The target is a putative cupredoxin-like copper-binding protein from Allobranchiibius, possibly just one domain of it.

Target sequence: MTFTPGTYTFDVKNGGSATHALKIVGPGVDKSTSDIAAGKSATLTVTLKAGTYDVNCPVANHKMLGMDVKIKVA

Starting nanobody: EVQLVESGGGLVQPGGSLRLSCTTSTSTFSSYDFGWYRQAPGKQRELVASIFSPTLTSYADSMKGRFTISRDNARNTVFLEMNNLTTEDTAVYYCNAEIRISADTSDDYWGQGTQVTVSS

Modelled complex:
């Protein structure tokens, strides 16, 4: 997915049975949610610049499909 | 090859609501990330909302709480619910599907677009 530069709110829902979080890292951004308990949701609002951002769950040993995303911003 | 068909656009008064649909015939629908973009006359195309999985979505901050992206894997359809529309939302809305091919490459596909016009 190629994003345009701007401010975005990411919504993450923990539909699993384990605790998760969402982390976004790239140019000018290194942000994470607090821990998200099972059945709960969180948001992150970030301003994205041109470049590449990694979006993933920083909690070790968790496999969460769709939580390991690279974003290209042009 | 993935074909995307947008529908649900039309003319609506300010404050109104619309639901856009993007339907695809691919059997690998669940392998794609989807996004809704829009392009107003004389403006650059901008990303409105993205859905990476049932658990991860994003929205341009200017749509703040008014737009909702969702997907129905059983019907191979992605939706954009738009509420509290203003004339600034007038644009052609495009569906985009993207699939990652390798660590550094992806394929993406675009629909033909559906016109949304907000006018009193």
């Amino acid at each position: 997915m190629t994003f345009t530069p701007g401010t975005y709110t990411f919504d993450v829902k923990n539909g699993g049975s384990a605790t998760h979080a969402l982390k976004i890292v790239g140019p000018g951004v290194d942000k994470s949610t607090s821990d998200i308990a099972a059945g709960k949701s969180a948001t992150l609002t970030v301003t994205l610049k041109a470049g590449t951002y990694d979006v993933n769950c920083p909690v070790a040993n968790h496999k969460m499909l769709g939580m390991d995303v690279k974003i290209k911003v042009a | 090859e993935v074909q995307l068909v947008e529908s649900g656009g039309g003319l609506v008064q300010p404050g109104g609501s619309l639901r856009l649909s993007c339907t695809t015939s691919t059997s690998t629908f669940s392998s794609y990330d989807f996004g809704w973009y829009r392009q107003a006359p004389g403006k650059q195309r901008e990303l409105v909302a993205s859905i990476f999985s049932p658990t991860l979505t994003s929205y341009a901050d200017s749509m703040k709480g008014r737009f909702t992206i969702s997907r129905d894997n059983a019907r191979n359809t992605v939706f954009l619910e738009m509420n509290n529309l203003t004339t600034e939302d007038t644009a052609v809305y495009y569906c985009n599907a993207e699939i990652r091919i390798s660590a550094d490459t992806s394929d993406d596909y675009w629909g033909q677009g559906t016109q949304v016009t907000v006018s009193s």

The site comprised the target's N-terminal residues, the strand from Thr7 to Lys13 and nearby hydrophobic side chains. The nanobody's CDR2 ran along that strand, pairing backbone to backbone, while framework residues and CDR3 met the N-terminus. Numbering is sequential along each chain and follows no antibody scheme.

All structures and binding effects described here were computed, not measured. Each step made swaps in the nanobody's best design so far, called the baseline.

## Step 1: Ser58Leu/Tyr59Asp

Ser58Leu/Tyr59Asp was predicted to be very harmful to binding. In CDR2, Ser58 had rested against target Phe3 and Phe10, and Tyr59 had shared a backbone hydrogen bond with target Thr9. The variant could not be placed reliably on the target, so crowding from leucine and the new charge both remained possible causes. The baseline stood.

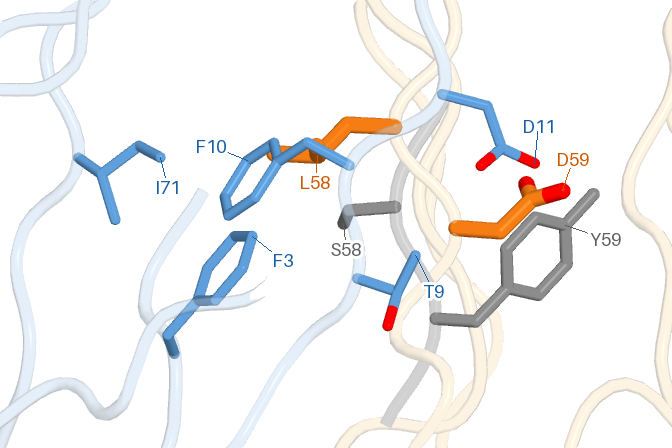
Ser58Leu/Tyr59Asp laid onto the earlier pose near target Phe3, Thr9 and Phe10, with old side chains gray, new ones orange and target residues blue. Only one of the repeated predictions is pictured each time, with dashes for its possible hydrogen bonds; the text counts only contacts that most of the models share.

## Step 2: Ser58Val/Thr105Asp

My read of the prediction for Ser58Val/Thr105Asp was a probable gain in affinity. Val58 kept target Phe3 and Phe10 and added Tyr8, while binder Leu56 gained Phe10 and Ser50 lost Phe3. CDR3 position 105 made no lasting contact either way. Valine, compact and at home in strands, plausibly suited this aromatic patch, though it was not tested alone. Both swaps entered the baseline.

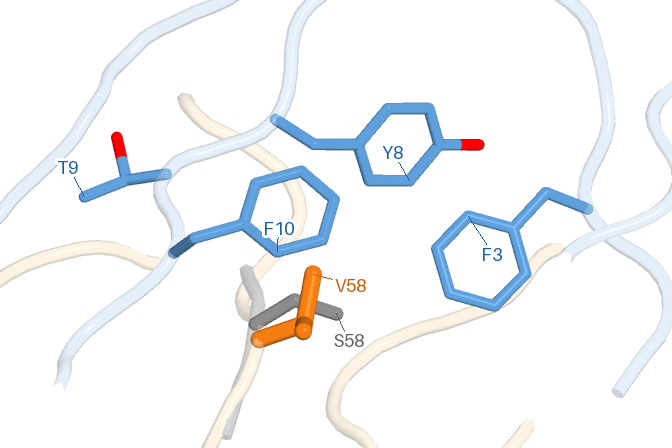
Ser58Val with target Phe3, Tyr8 and Phe10.

## Step 3: Ser50Gly/Ala103Ile

Per the model, Ser50Gly/Ala103Ile probably left affinity about the same. In CDR2, Ser50 had grazed target Met1 and Phe3, and glycine grazed only Met1. CDR3 position 103 lost a faint contact with target Lys70, and framework Tyr37 lost its packing against Met1. These contacts seemed dispensable, and neither swap was kept.

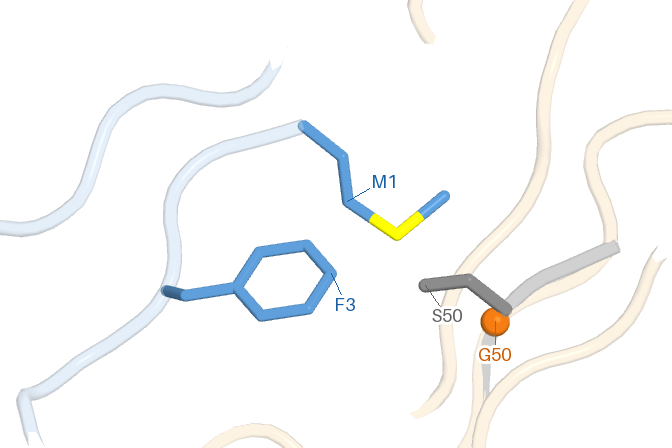
Ser50Gly with target Met1 and Phe3.

## Step 4: Asp33Asn/Arg100Gln

Judged against the baseline, Asp33Asn/Arg100Gln conferred no real change in predicted binding. CDR1 position 33 still brushed target Met1, and CDR3 position 100 still brushed Lys70. Binder Leu56 and Lys64 lost contacts with target Phe10 and Thr9, respectively. The two removed charges apparently mattered little at the rim, and the baseline stayed.

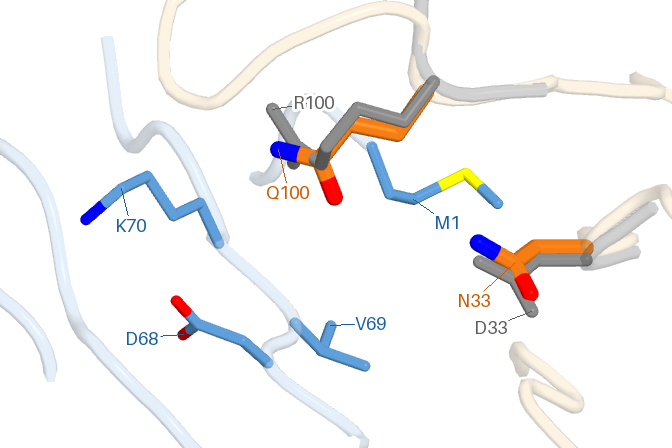
Asp33Asn/Arg100Gln with target Met1, Asp68, Val69 and Lys70.

## Step 5: Thr57Ser/Asn96Leu

The Thr57Ser/Asn96Leu variant was computed to bind much like the baseline. Ser57 preserved the CDR2 backbone hydrogen bond to target Asp11, which needs no threonine methyl group. In CDR3, Leu96 pressed against target Met1, which asparagine had only skimmed, and binder Ser50 replaced Phe52 against that methionine. The rearranged packing brought no evident gain and was dropped.

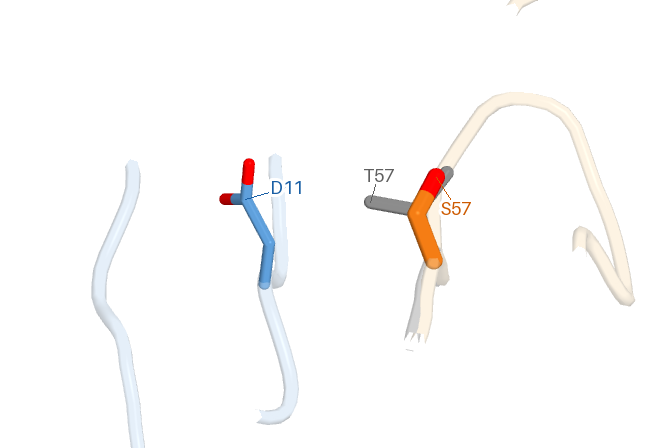
Thr57Ser with target Asp11.

## Step 6: Thr55Val/Ala103His

The binder with Thr55Val/Ala103His was expected to bind about as tightly as the baseline. In CDR2, valine, shaped like threonine, kept the backbone bond to target Lys13 and contact with Met67, but stopped packing against Lys13. His103 found no regular partner, and binder Lys64 and Glu98 lost packing against target Thr9 and Met1, respectively. The hydroxyl at 55 seemed optional here, and the baseline was unchanged.

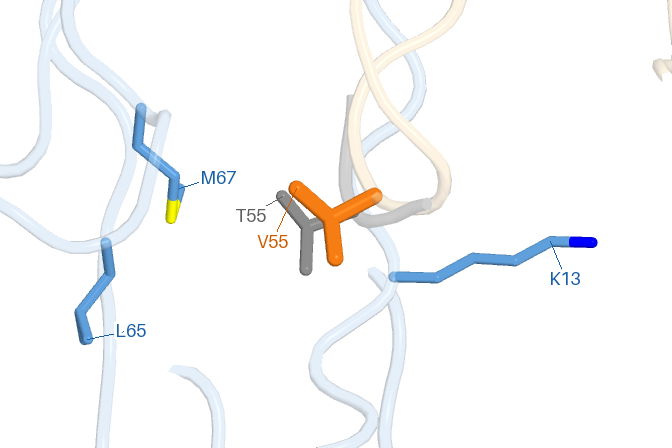
Thr55Val with target Lys13, Leu65 and Met67.

## Step 7: Phe52Tyr/Ala103Pro

Phe52Tyr/Ala103Pro was predicted to benefit binding. In CDR2, Phe52 had touched target Met1, Phe3, Val69 and Ile71, whereas tyrosine kept only Val69, and binder Ser50 settled against Met1. Pro103, like alanine, just grazed target Lys70. The contacts did not explain the gain, although proline may have stiffened CDR3. Both swaps were carried forward.

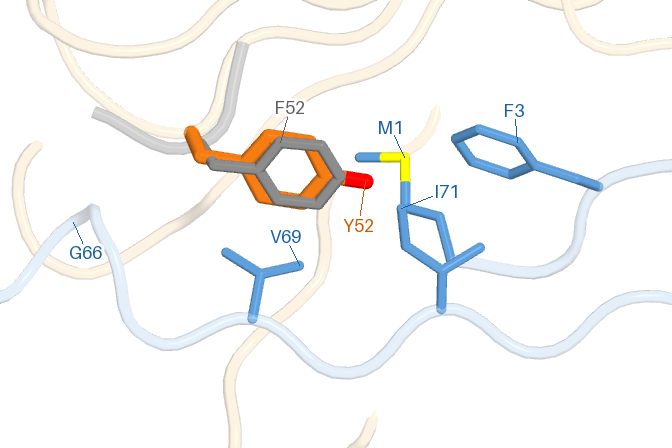
Phe52Tyr with target Met1, Phe3, Val69 and Ile71.

## Step 8: Ser50Ala/Leu56Asp

I read Ser50Ala/Leu56Asp as a probable large loss in predicted affinity. Binder Ser50 had lain against target Met1, and Leu56 against Phe10 and Leu22. No dependable complex emerged for the variant. Since position 50 had tolerated glycine, the likelier cause was a charged aspartate on leucine's hydrophobic patch. The pair was discarded.

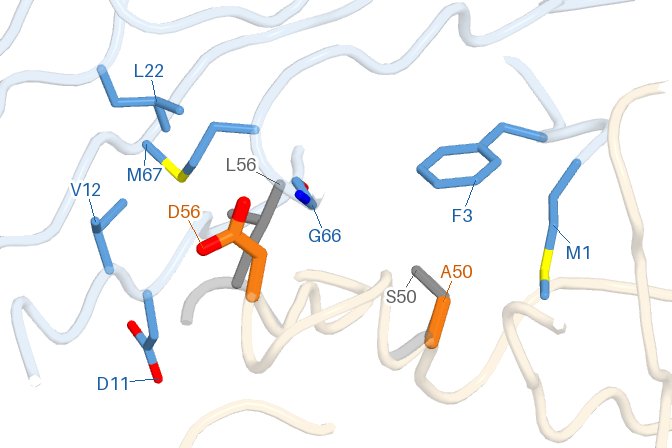
Ser50Ala/Leu56Asp laid onto the earlier pose near target Met1, Phe3 and Leu22.

## Step 9: Thr57His/Val58Asn

According to the model, Thr57His/Val58Asn probably lowered affinity sharply. Binder Thr57 had paired with the backbone of target Asp11, and Val58 had nestled among Phe3, Tyr8 and Phe10. The variant's position on the target was uncertain. A polar amide among those rings may have been costly, but histidine could have contributed too. Neither was retained.

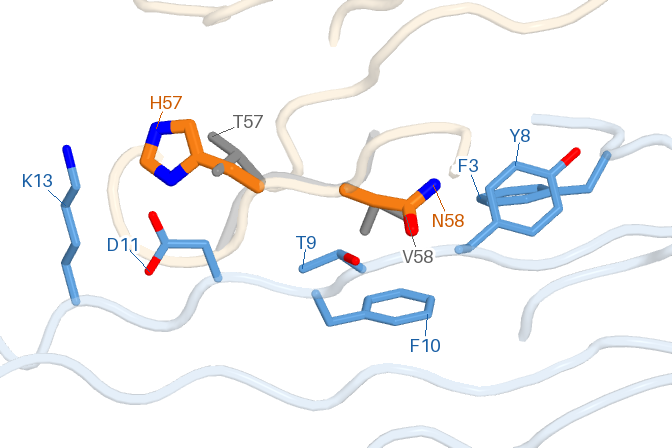
Thr57His/Val58Asn with target Phe3, Tyr8, Phe10 and Asp11.

## Step 10: Val58Met/Arg100Pro

Relative to the baseline, Val58Met/Arg100Pro conferred greatly diminished binding in the prediction. Met58 reached the same target aromatics as valine. Pro100 lost the hydrogen bond that arginine made in this baseline to the backbone of target Asp68. Binder Tyr37 also lost its bond to target Thr2, and Ser50 its contact with Met1. Proline may have distorted CDR3, or methionine fitted less well. The baseline held.

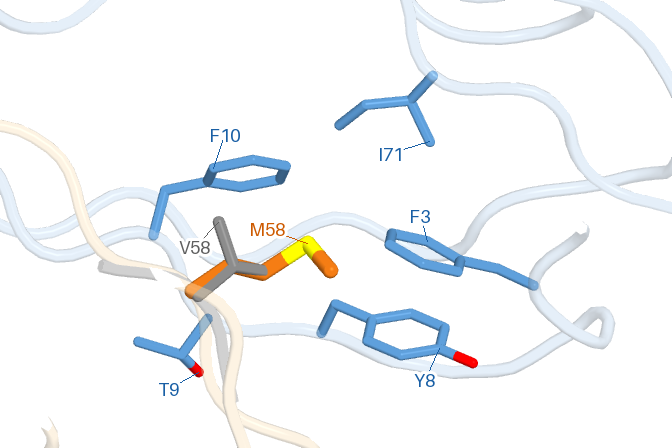
Val58Met with target Phe3, Tyr8 and Phe10.

## Step 11: Asn96Ile/Glu98Leu

The Asn96Ile/Glu98Leu variant was modelled as a weaker binder than the baseline. In CDR3, Leu98 still lay against target Met1 but could not reproduce glutamate's hydrogen bond to its backbone. Ile96, like asparagine, only skimmed Met1. The missing bond was a plausible cause, and the swaps were dropped.

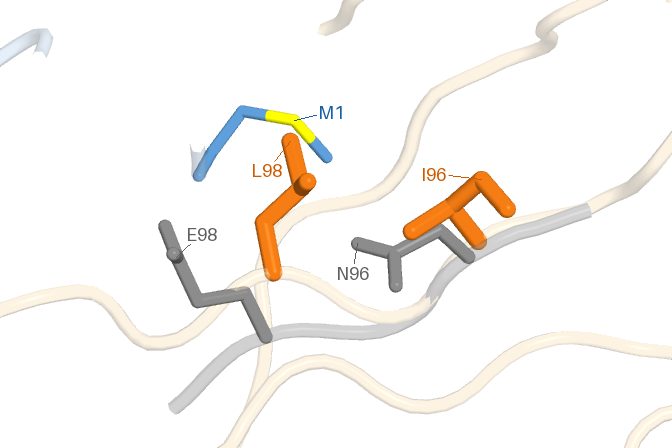
Asn96Ile/Glu98Leu with target Met1.

## Step 12: Gly35Asp/Glu98Asp

With Gly35Asp/Glu98Asp, the binder was expected to hold the target less tightly than the baseline did. The shorter Asp98 kept the hydrogen bond to target Met1 but lost the packing, as did binder Ser50. In CDR1, Asp35 now pressed against Met1, which glycine had scarcely reached. Either the shortened reach or a second acid beside the methionine could have hurt. Neither swap was kept.

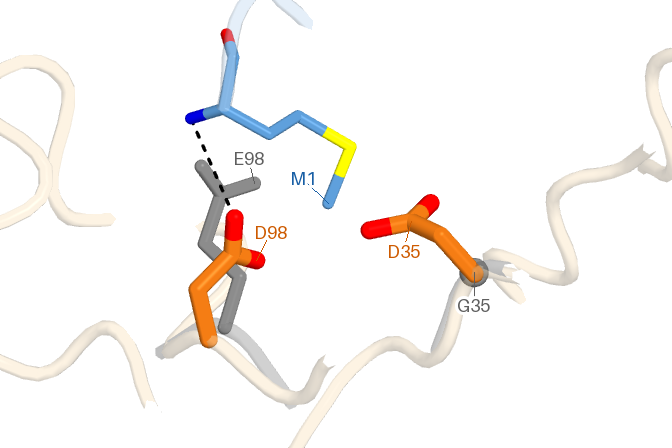
Gly35Asp/Glu98Asp with target Met1.

## Step 13: Ser53Gly/Asp108Asn

For binding to the target, Ser53Gly/Asp108Asn was computed to be beneficial. Gly53 lightly touched target Leu65 as well as Gly66, and its CDR2 neighbors gained packing, Tyr52 against Gly66 and Pro54 against Leu65. In CDR3, Asn108 brushed target Met1, where aspartate had made no lasting contact. Glycine's flexibility may have let CDR2 settle closer, though its share was not isolated. This became the baseline.

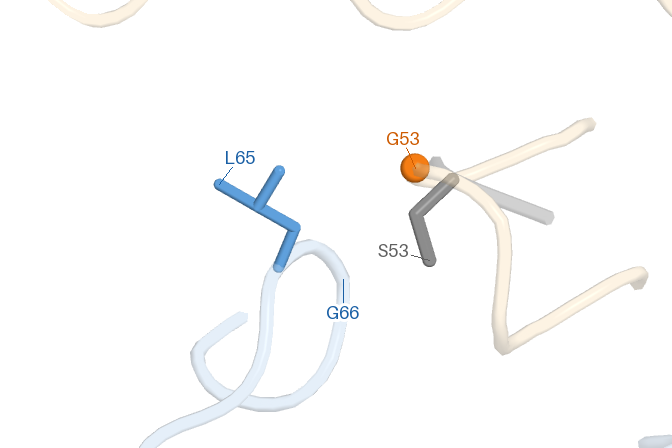
Ser53Gly with target Leu65 and Gly66.

## Step 14: Tyr52Ser/Asn96Tyr

My reading of the model for Tyr52Ser/Asn96Tyr was a probable loss in affinity. Ser52 kept target Gly66 but no longer reached Val69, and binder Thr55 lost Met67. Tyr96 added packing against target Met1. That apparently did not make up for the missing ring at 52, or its bulk was itself unwelcome. The baseline remained.

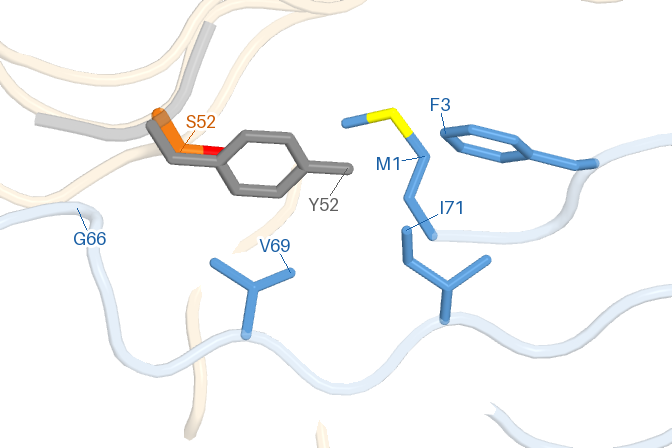
Tyr52Ser with target Met1, Gly66 and Val69.

## Step 15: Ser50Asn/Thr57Pro

Per the model, Ser50Asn/Thr57Pro probably reduced affinity severely. Binder Ser50 had contacted target Met1, and Thr57 had bonded to the Asp11 backbone. The variant yielded no trustworthy binding geometry. Proline lacks a backbone NH and fits poorly in strands, so it likely broke the pairing, although Asn50 could not be cleared. Both were set aside.

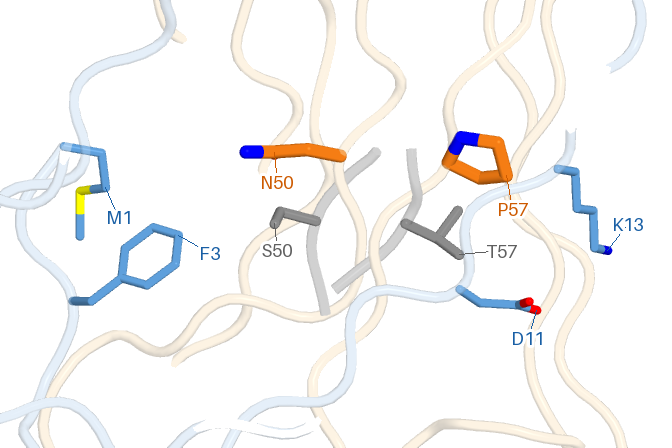
Ser50Asn/Thr57Pro with target Met1, Phe3, Asp11 and Lys13.

## Step 16: Ser31Leu/Pro54Asp

Compared with the baseline, Ser31Leu/Pro54Asp conferred essentially no change in computed binding. CDR1 position 31 made no persistent contact with either side chain. Asp54 gave up proline's contact with target Leu65, and framework Asp61 lost a hydrogen bond to target Thr9. Neither interaction appeared essential, and the baseline stayed.

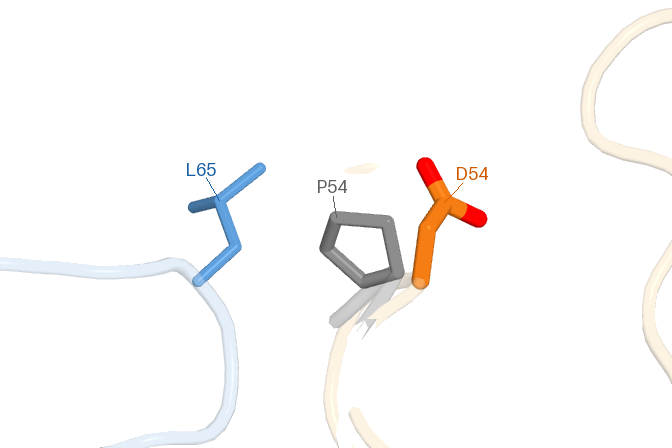
Pro54Asp with target Leu65.

## Step 17: Val58Leu/Glu98Trp

The Val58Leu/Glu98Trp variant was predicted to be a far weaker binder than the baseline. Binder Val58 had fitted against target Phe3, Tyr8 and Phe10, and Glu98 had held Met1. As with the earlier Leu58 variant, no reliable complex was found. This suggested limited room at 58, but tryptophan also put bulk in place of a hydrogen-bonding acid. Neither was adopted.

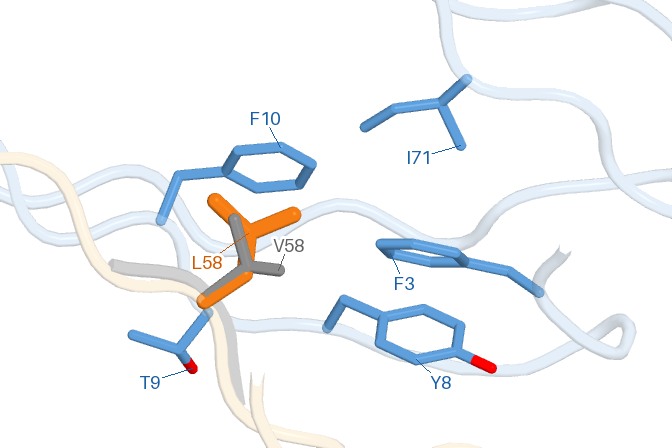
Val58Leu laid onto the earlier pose near target Phe3, Tyr8 and Phe10.

## Step 18: Leu56Ser/Tyr59Asn

The binder carrying Leu56Ser/Tyr59Asn was expected to bind less tightly than the baseline. Ser56 traded packing against target Phe10 for a hydrogen bond to the Lys13 backbone, while Asn59 kept the backbone bond to Thr9. Binder Thr55 and Asp61 gained contacts along the target strand, but Ser50 and Tyr52 lost their packing. The additions seemed a poor substitute for hydrophobic contact, and the swaps were dropped.

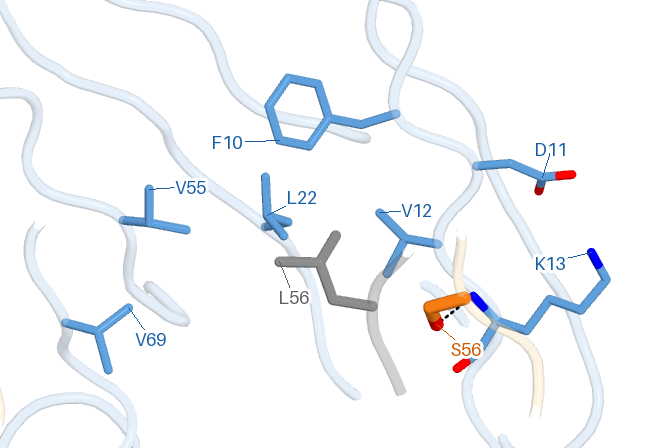
Leu56Ser with target Phe10, Lys13 and Leu22.

## Step 19: Tyr52Pro/Asn96Phe

Tyr52Pro/Asn96Phe was computed to be strongly harmful to binding. Pro52 only grazed target Met1 and Val69, where tyrosine had packed against Gly66 and Val69. Binder Pro54 and Thr55 both lost target Leu65, and Ser50 moved from Met1 to Phe3. Phe96 met Met1, and binder Leu47 and Glu98 gained hydrogen bonds near the target's N-terminus. Proline may have bent CDR2 away from the Leu65 loop. The baseline stood.

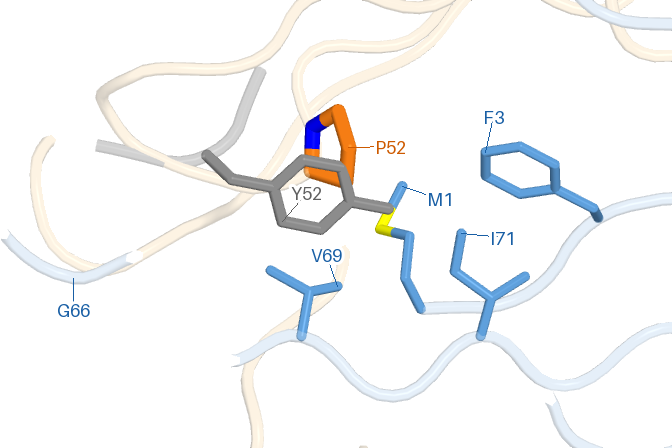
Tyr52Pro with target Met1, Gly66 and Val69.

## The final design

The best design came from step 13 and carried Phe52Tyr/Ser53Gly/Ser58Val/Ala103Pro/Thr105Asp/Asp108Asn. It was predicted to bind far better than the starting nanobody, with a confidently modelled interface.

Final sequence: EVQLVESGGGLVQPGGSLRLSCTTSTSTFSSYDFGWYRQAPGKQRELVASIYGPTLTVYADSMKGRFTISRDNARNTVFLEMNNLTTEDTAVYYCNAEIRISPDDSDNYWGQGTQVTVSS

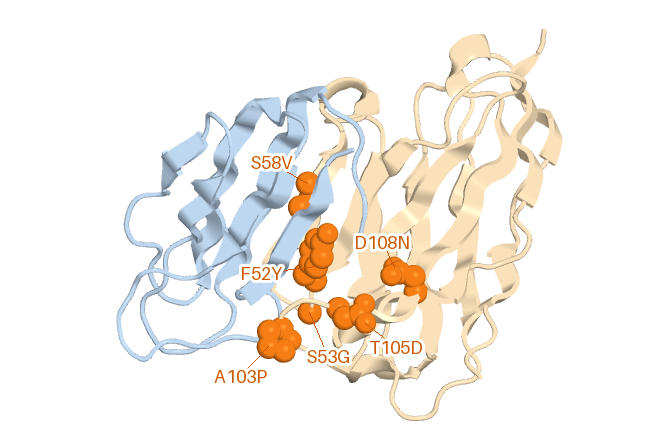
The final complex, with the target pale blue, the binder pale orange and side chains that differ from the start as orange spheres.

## What this target wants

The predictions favored a binder whose residues 55, 57, 59 and 61 paired with the backbone of target Lys13, Asp11, Thr9 and Thr7. Threonine or serine served at 57, and threonine or valine at 55. Tyrosine remained preferable at 59.

Beside that pairing, they favored compact valine at 58 against target Phe3, Tyr8 and Phe10, supported by framework Leu47, and hydrophobic leucine at 56. An aromatic ring at 52, best as tyrosine, and glycine at 53 accompanied contact with target Leu65, Gly66 and Val69. At the target's N-terminus, binder Glu98 supplied both a hydrogen bond and packing to Met1, and Tyr37 bonded to Thr2.

The predictions disfavored variants with proline at 52, 57 or 100, polar residues at 56, leucine, methionine or asparagine at 58, or any tested replacement of Glu98. Extra packing against target Met1 from position 96 never accompanied a gain, while positions 31, 33, 54 and 103 tolerated change. Because every swap came with a partner, these preferences remain inferences from pairs.